# Fitting a nanobody to a surface of grease and charge

A surface that mixes oily and charged side chains poses a chemical problem: a binder must cover the oily ones without stranding a charge or hydrogen-bonding group away from water. Our target presents such a surface. It comes from a Gemmatimonadota bacterium and is annotated as a light-independent protochlorophyllide reductase subunit B-like C-terminal domain-containing protein.

Target sequence: MVTTGRDDAFTDDGQRTTEGAPAWSAAAQERLGRVPGFVRGMVKKIYADYARERGIAEITPAVMDTARAELGLEGM

Starting nanobody, numbered sequentially along the chain: EVQLVESGGGLVRAGGSLRLSCAASLRTFSGGLKIIGWFRQDPGKEREFVAAILASGSATSYPDSVKGRFTISKDNARNAVYLQMNNLKPEDTAVYYCAVLLIGPNGRLEEIYWGQGTQVTVSS

Backbone model:
């Protein structure tokens, strides 16, 4: 999974801080890609923030379903 | 019914501030993600996302171009959504639209409602 590391750099650098940038599964990326382009960035940000707040490392379709139910249920 | 009535646009000098208002009458929507947002558009171009707030009020989103300068907020007592725009720049000149977006379970936009638009002009 971590492909940015080098084979000859063993224990000295694991410091690649990507706070607030969870991974997206291929299936989640496909679902996000169906969102119209002018709002896709907004929708992506909403799910990314949801995942970061809850310590979720990878956004999957299941994560997106849970987030939508939790974030979008309150009516006006 | 969803009703959107915008106000607050106008002419302002660069560096100044302006507050847009959107009177939004929203119906209960279940099974999807309900987003209230502001978008802007230059003539002949696509609408650009500016700010969003979930109808619950629990989360907001901004693109980098306005982050730190614009703030979206919601006043439940008045059924209103506001966009506070600070440190305005000439490139912020555009027609600003309030919108309500309903995003279904598969990620598709099921419904979108737009206001009429209000002109914001920032002069140097």

All structures and binding changes here are computed, and none is confirmed by measurement. Each variant carries mutations in the best binder so far, the incumbent, and is compared with it.

## K34Q and R108Y

The binder's Lys34, in CDR1, grazes the target's Glu74, Gly75 and Met76, while its Arg108, in CDR3, sits near the target's like-charged Arg34. True or false: this variant is predicted to outperform the incumbent?

Result: False, the two roughly tie. Tyr108 rests against the target's Arg34, and Gln34 only brushes Met76. Removing the apparent repulsion brings no net gain in this pairing, so neither mutation is kept.

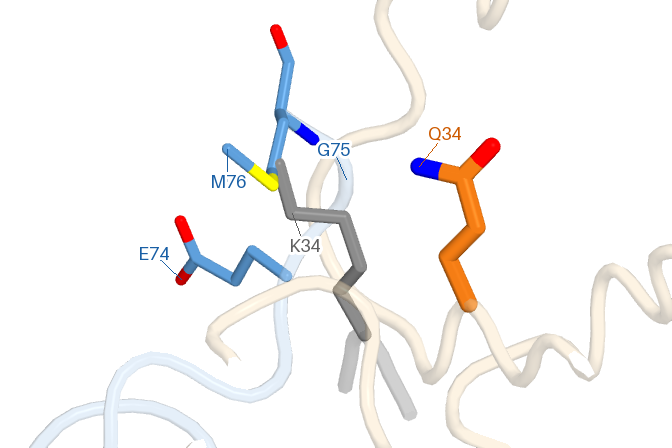
K34Q near the target's Glu74, Gly75 and Met76, with the old side chain gray, the new one orange and target residues blue. Throughout, dashed lines are the polar contacts of just the one model drawn; some don't hold up in repeat predictions, and the text doesn't count them.

## I112L

Ile112, in CDR3, lightly touches the target's Phe38. How does I112L affect the computed favourability of binding?

Result: It is essentially unaffected, and Ile112 stays. Leucine makes no lasting target contact, suggesting that the original touch matters little.

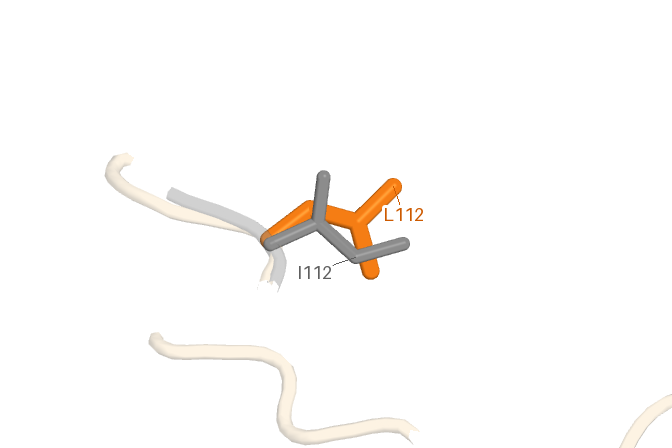
I112L, with the old binder overlaid on the new model and no target residue close enough to draw.

## L26W

Leu26, in CDR1, skims the target's Met76. Can the L26W variant out-bind the incumbent in the prediction?

Result: No, it about ties, and Leu26 stays. Tryptophan also just skims Met76, so its extra bulk apparently finds little to cover.

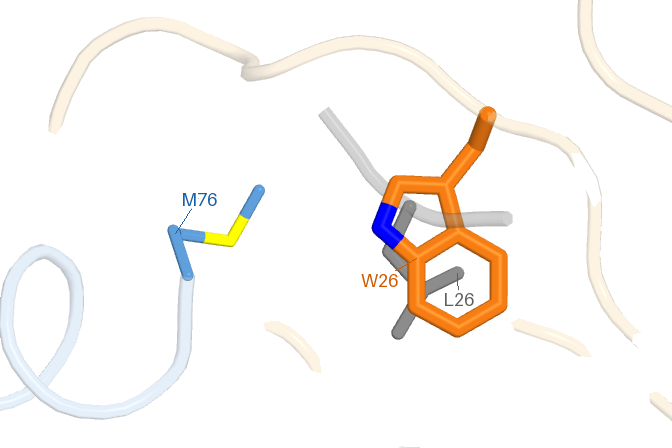
L26W near the target's Met76, with the old binder overlaid on the new model.

## N106G

Asn106, in CDR3, has only glancing contact with the target's Arg31 and Arg34. Is N106G bad news for predicted binding?

Result: No, it's good news, and this variant becomes the incumbent. The backbone of Gly106 hydrogen-bonds to the target's Arg34. Glycine allows backbone angles that most residues resist, which may let the loop turn toward the arginine.

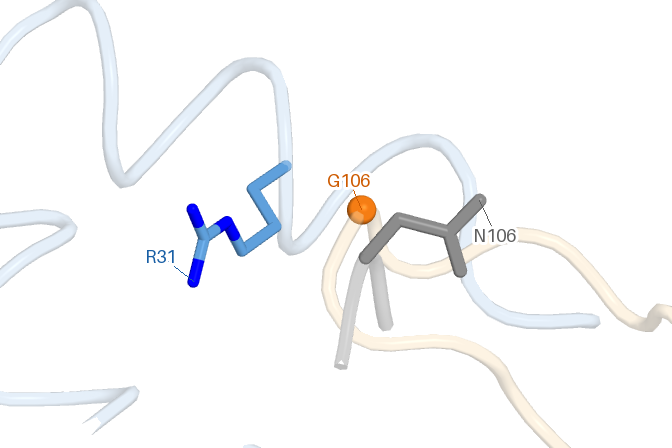
N106G beside the target's Arg31.

## G31S, L33I and L54I

In CDR1, Gly31 has no persistent target contact, and Leu33 lies against the target's Val43 and Arg68. Leu54, in CDR2, meets the target's Ile46. Would these mutations help or hurt the modelled interaction?

Result: They hurt, and are dropped. Ser31 makes no steady contact either, Ile54 keeps the target's Ile46, and Ile33 trades its partners for Tyr47. Branching next to the backbone may suit position 33 poorly, though any of the three could be responsible.

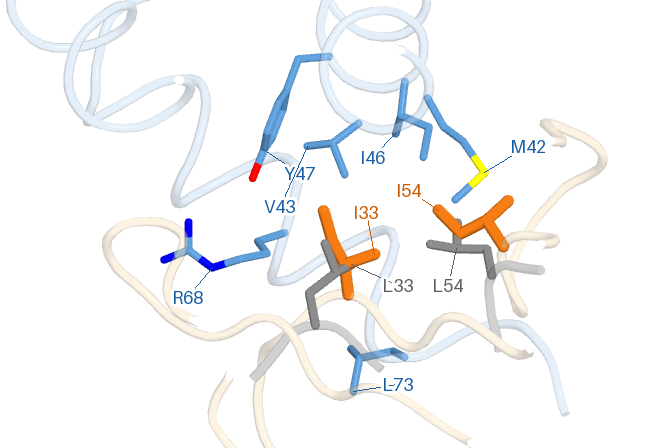
L33I and L54I among the target's Val43, Ile46, Tyr47 and Arg68.

## G32Y

Gly32, in CDR1, grazes the target's Leu73. True or false: G32Y is expected to bind better than the incumbent?

Result: True, and it is carried forward. Tyr32 only brushes the target's Arg68, while the binder's Lys34 gains contact with the target's Glu74. These contacts explain little, but replacing a flexible glycine may steady the loop.

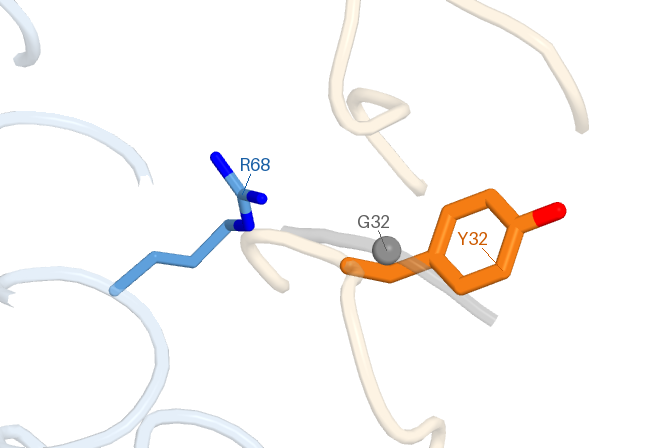
G32Y beside the target's Arg68.

## P105S

Pro105, in CDR3, hydrogen-bonds through its backbone to the target's Arg31. What does P105S do to the predicted favourability of binding?

Result: It goes up, giving a new incumbent. Ser105 loses that bond and only skims the target's Arg31, Asp65 and Arg68. However, the binder's Leu33 gains the target's Arg68 and Leu71 in place of Leu73. Removing the rigid proline may let neighbouring loops settle differently.

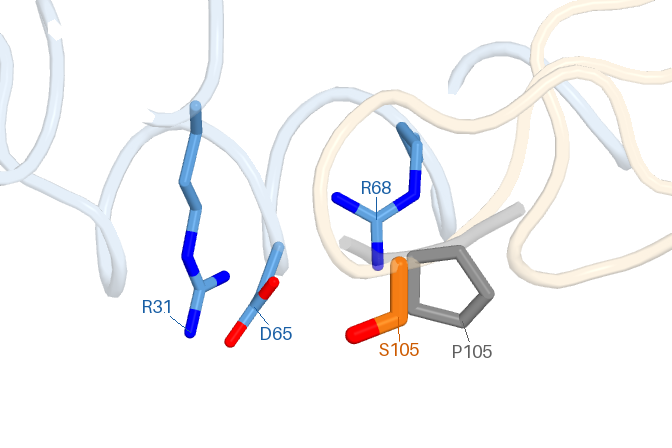
P105S near the target's Arg31, Asp65 and Arg68.

## S105E

The binder's Ser105 sits lightly among the target's Arg31, Asp65 and Arg68. Can S105E out-bind the incumbent in the model?

Result: No, it falls short, and serine stays. Glu105 lands near the target's negative Asp65 and forms no salt bridge with either arginine. Repulsion is a plausible cost in this arrangement of the loop.

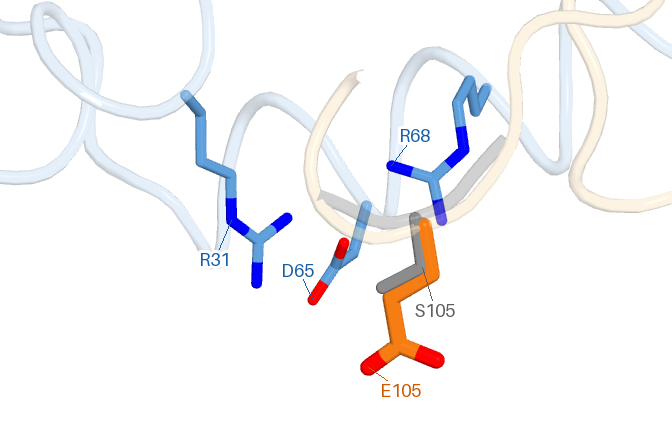
S105E near the target's Arg31, Asp65 and Arg68.

## K34Q, I35L and L109M

In CDR1, Lys34 contacts the target's Gly72 and hydrogen-bonds to the backbone of Glu74 and Met76, while Ile35 covers the target's Val39 and Met42. Leu109, in CDR3, rests on the target's Pro36. Is this combination bad news for predicted binding?

Result: Yes, very bad news, and it is discarded. Leu35 and Met109 keep the old partners, with Met109 adding the target's Phe38, but Gln34 loses its hold. The lysine's hydrogen bonds may matter here, whereas it only grazed the target when K34Q appeared in a tie. The other mutations could also contribute.

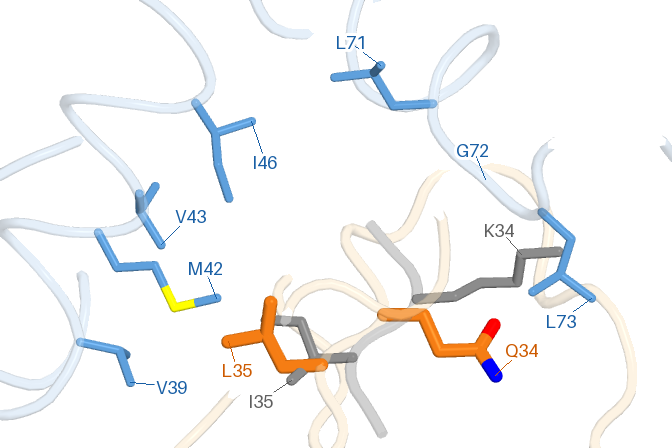
I35L and K34Q near the target's Val39, Met42, Gly72 and Leu73.

## S61T

Ser61, in CDR2, hydrogen-bonds to the backbone of the target's Phe38 and touches Met42. Would S61T help or hurt the computed interaction?

Result: It hurts, so Ser61 stays. Thr61 contacts the target's Val39 and Met42 but loses the hydrogen bond, and the binder's Leu33 and Lys34 lose contacts too. In this background, the added packing apparently fails to repay those losses.

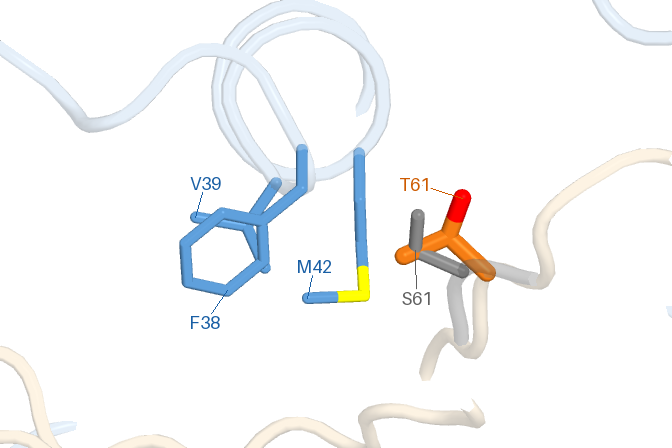
S61T near the target's Phe38, Val39 and Met42, with the old binder overlaid on the new model.

## S56E, A59L and L101G

In CDR2, Ser56 touches the target's Leu71 and Glu74, hydrogen-bonding to the Leu71 backbone, and Ala59 meets the target's Ile46. Leu101, in CDR3, lies against the target's Phe38. True or false: this variant is predicted to beat the incumbent?

Result: False, it underperforms and is set aside. Leu59 spreads across the target's Met42, Lys45 and Ile46, but Glu56 loses the hydrogen bond and Gly101 leaves Phe38. Lost oily contact and an acid near the target's Glu74 are both possible causes.

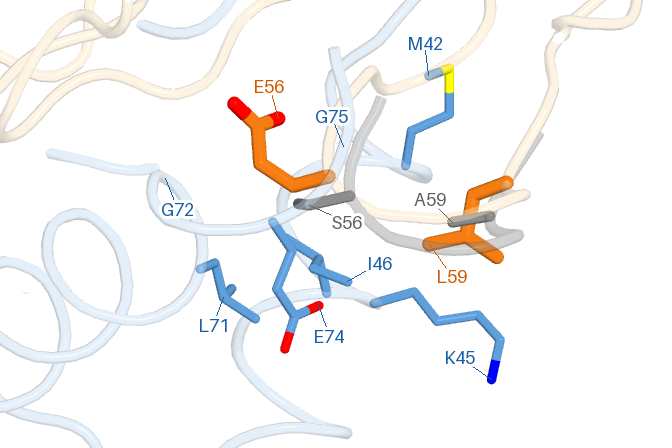
S56E and A59L near the target's Met42, Lys45, Ile46, Leu71 and Glu74.

## S61T, S105E and G107Q

The binder's Ser61 bonds to the backbone of the target's Phe38, and its Ser105 skims the target's Arg31, Asp65 and Arg68. Gly107, in CDR3, shares a backbone hydrogen bond with the target's Val35. How does the modelled favourability of binding respond?

Result: It goes up, and all three mutations are kept. Gln107 reaches the target's Arg31, Tyr47 and Met64, hydrogen-bonding to Tyr47. Thr61 covers the target's Val39 and Met42, and Glu105 merely brushes Arg68, with no evident repulsion from Asp65. Because S61T and S105E each lose alone, Gln107 is the likeliest source of the gain, although it is never tested alone.

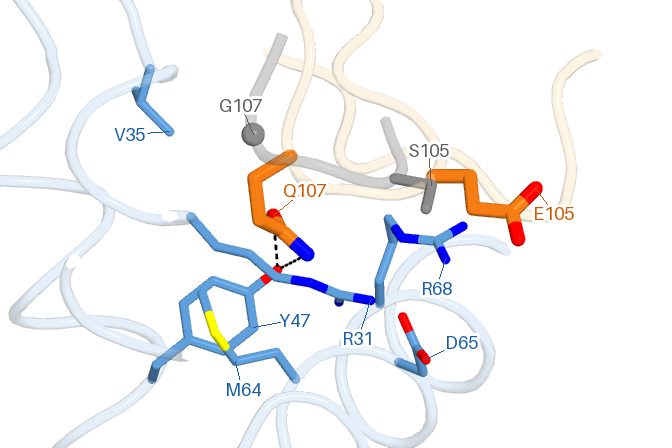
G107Q and S105E near the target's Arg31, Tyr47, Met64, Asp65 and Arg68.

## L109I

The binder's Leu109 rests on the target's Pro36. Can the L109I variant out-bind the incumbent, by prediction?

Result: No, it falls far short, and leucine stays. Ile109 still meets Pro36, while the binder's Lys34 loses its bond to the target's Gly72 backbone. The contacts do not explain so large a drop; side-chain shape may matter to how CDR3 sits.

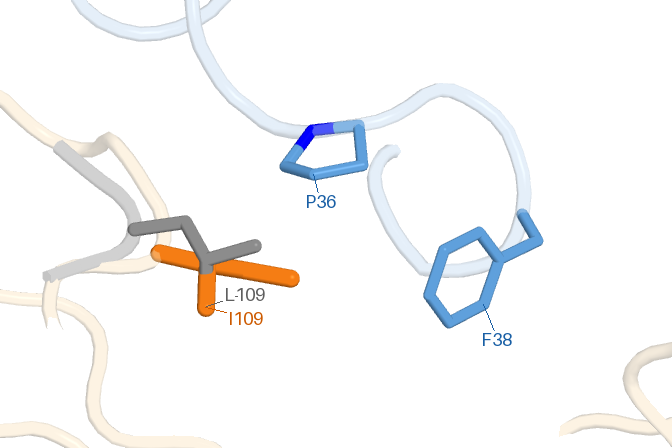
L109I beside the target's Pro36 and Phe38.

## G31D and S56N

The binder's Gly31 now hydrogen-bonds through its backbone to the target's Arg68, and its Ser56 touches the target's Leu71 and Glu74. Is this pair bad news for expected binding?

Result: No, it's good news, and both mutations join the incumbent. Asp31 keeps the backbone bond and adds a salt bridge to Arg68, while Asn56 hydrogen-bonds to Glu74. Both suit their partners chemically, but their contributions cannot be separated here.

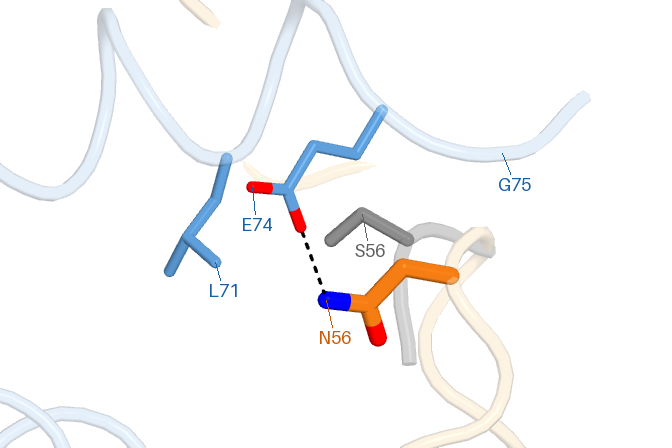
S56N near the target's Leu71, Glu74 and Gly75.

## A52W, N56L and Q107L

Ala52, in CDR2, grazes the target's Val39 and Met42. The binder's Asn56 hydrogen-bonds to the target's Glu74, and its Gln107 to the target's Arg31 and Tyr47. Would these mutations help or hurt the predicted interaction?

Result: They hurt badly, and are rejected. No reliable bound arrangement emerges, so new contacts cannot be read. Leucine side chains cannot make those hydrogen bonds, and tryptophan may be too large, but these remain guesses.

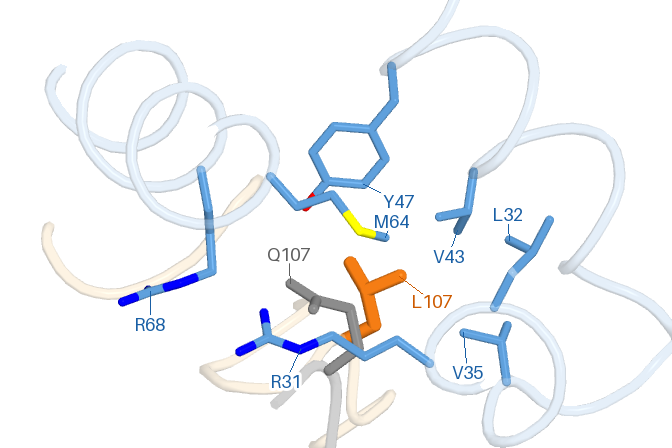
Q107L in an uncertain model, near the target's Arg31, Val35, Tyr47 and Met64.

## Y32F and L33V

The binder's Tyr32 brushes the target's Arg68, Leu71 and Gly72, while its Leu33 nestles among the target's Val43, Tyr47, Arg68 and Leu71. True or false: this variant should outperform the incumbent in the model?

Result: False, it does far worse and is dropped. Phe32 gains a backbone bond to the target's Gly75, but Val33 reaches only Arg68 and Leu73, and the binder's Asp31 loses its salt bridge. Valine may be too short for this pocket, though the missing tyrosine hydroxyl could also matter.

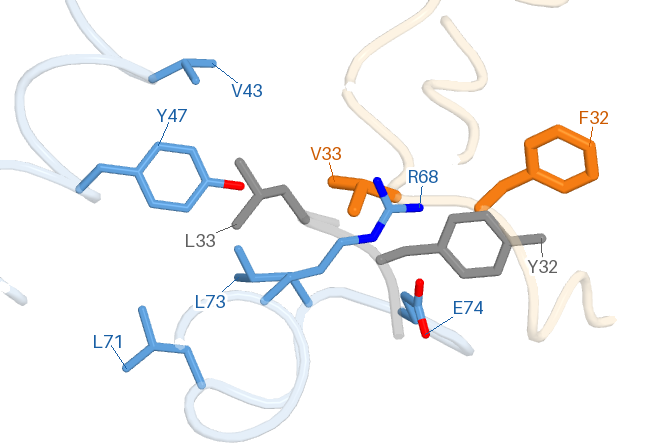
L33V and Y32F near the target's Val43, Tyr47, Arg68, Leu71 and Leu73.

## D31N

The binder's Asp31 holds the target's Arg68 by a backbone hydrogen bond and a salt bridge. How does D31N affect the computed favourability of binding?

Result: It is about unchanged, so Asp31 stays. Asn31 keeps the backbone bond and touches the target's Ala69. The salt bridge therefore seems dispensable, perhaps because the charged groups give up favourable contact with water to form it.

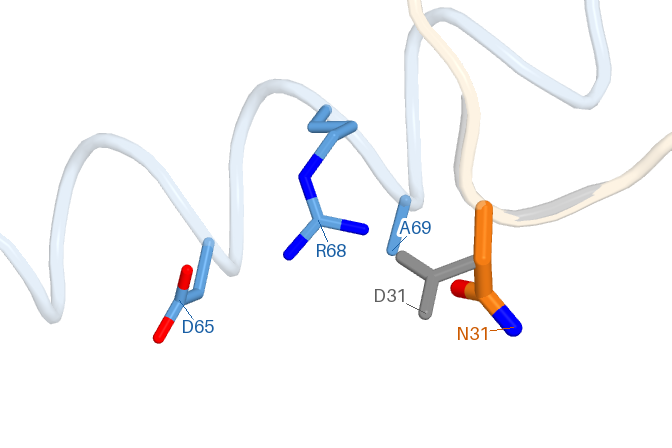
D31N near the target's Asp65, Arg68 and Ala69.

## What this target wants

The best design carries G31D, G32Y, S56N, S61T, P105E, N106G and G107Q. It is predicted to bind far better than the starting nanobody, with a confidently modelled interface.

Final sequence: EVQLVESGGGLVRAGGSLRLSCAASLRTFSDYLKIIGWFRQDPGKEREFVAAILANGSATTYPDSVKGRFTISKDNARNAVYLQMNNLKPEDTAVYYCAVLLIGEGQRLEEIYWGQGTQVTVSS

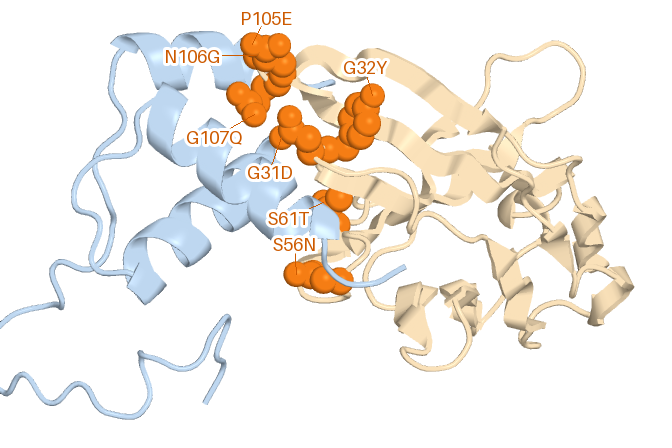
The final complex, with the target pale blue, the binder pale orange and side chains that differ from the start as orange spheres.

The predictions favor well-fitted hydrophobic side chains over the target's oily patches. The binder's Leu33 sits among the target's Val43, Tyr47 and Leu71, its Ile35 covers Val39 and Met42, and its Leu54 meets Ile46. The binder's Phe39, Phe49 and Leu101 gather around the target's Phe38, and its Leu109 rests on Pro36.

Around these, the models favor hydrogen bonding: the binder's Gln107 to the target's Arg31 and Tyr47, Asn56 to Glu74, Lys34 to the backbone of Gly72 and Met76, and the Gly106 backbone to Arg34. Binder position 31 accepts aspartate or asparagine, and tyrosine is preferred to glycine at 32.

The predictions argue against isoleucine at binder position 109 and, less directly, against isoleucine or valine at 33 and replacing the polar side chains at 56 and 107 with leucine. Thr61 and Glu105 are unfavourable alone and succeed only in the variant that also brings Gln107, so judge each mutation in the company of its neighbours.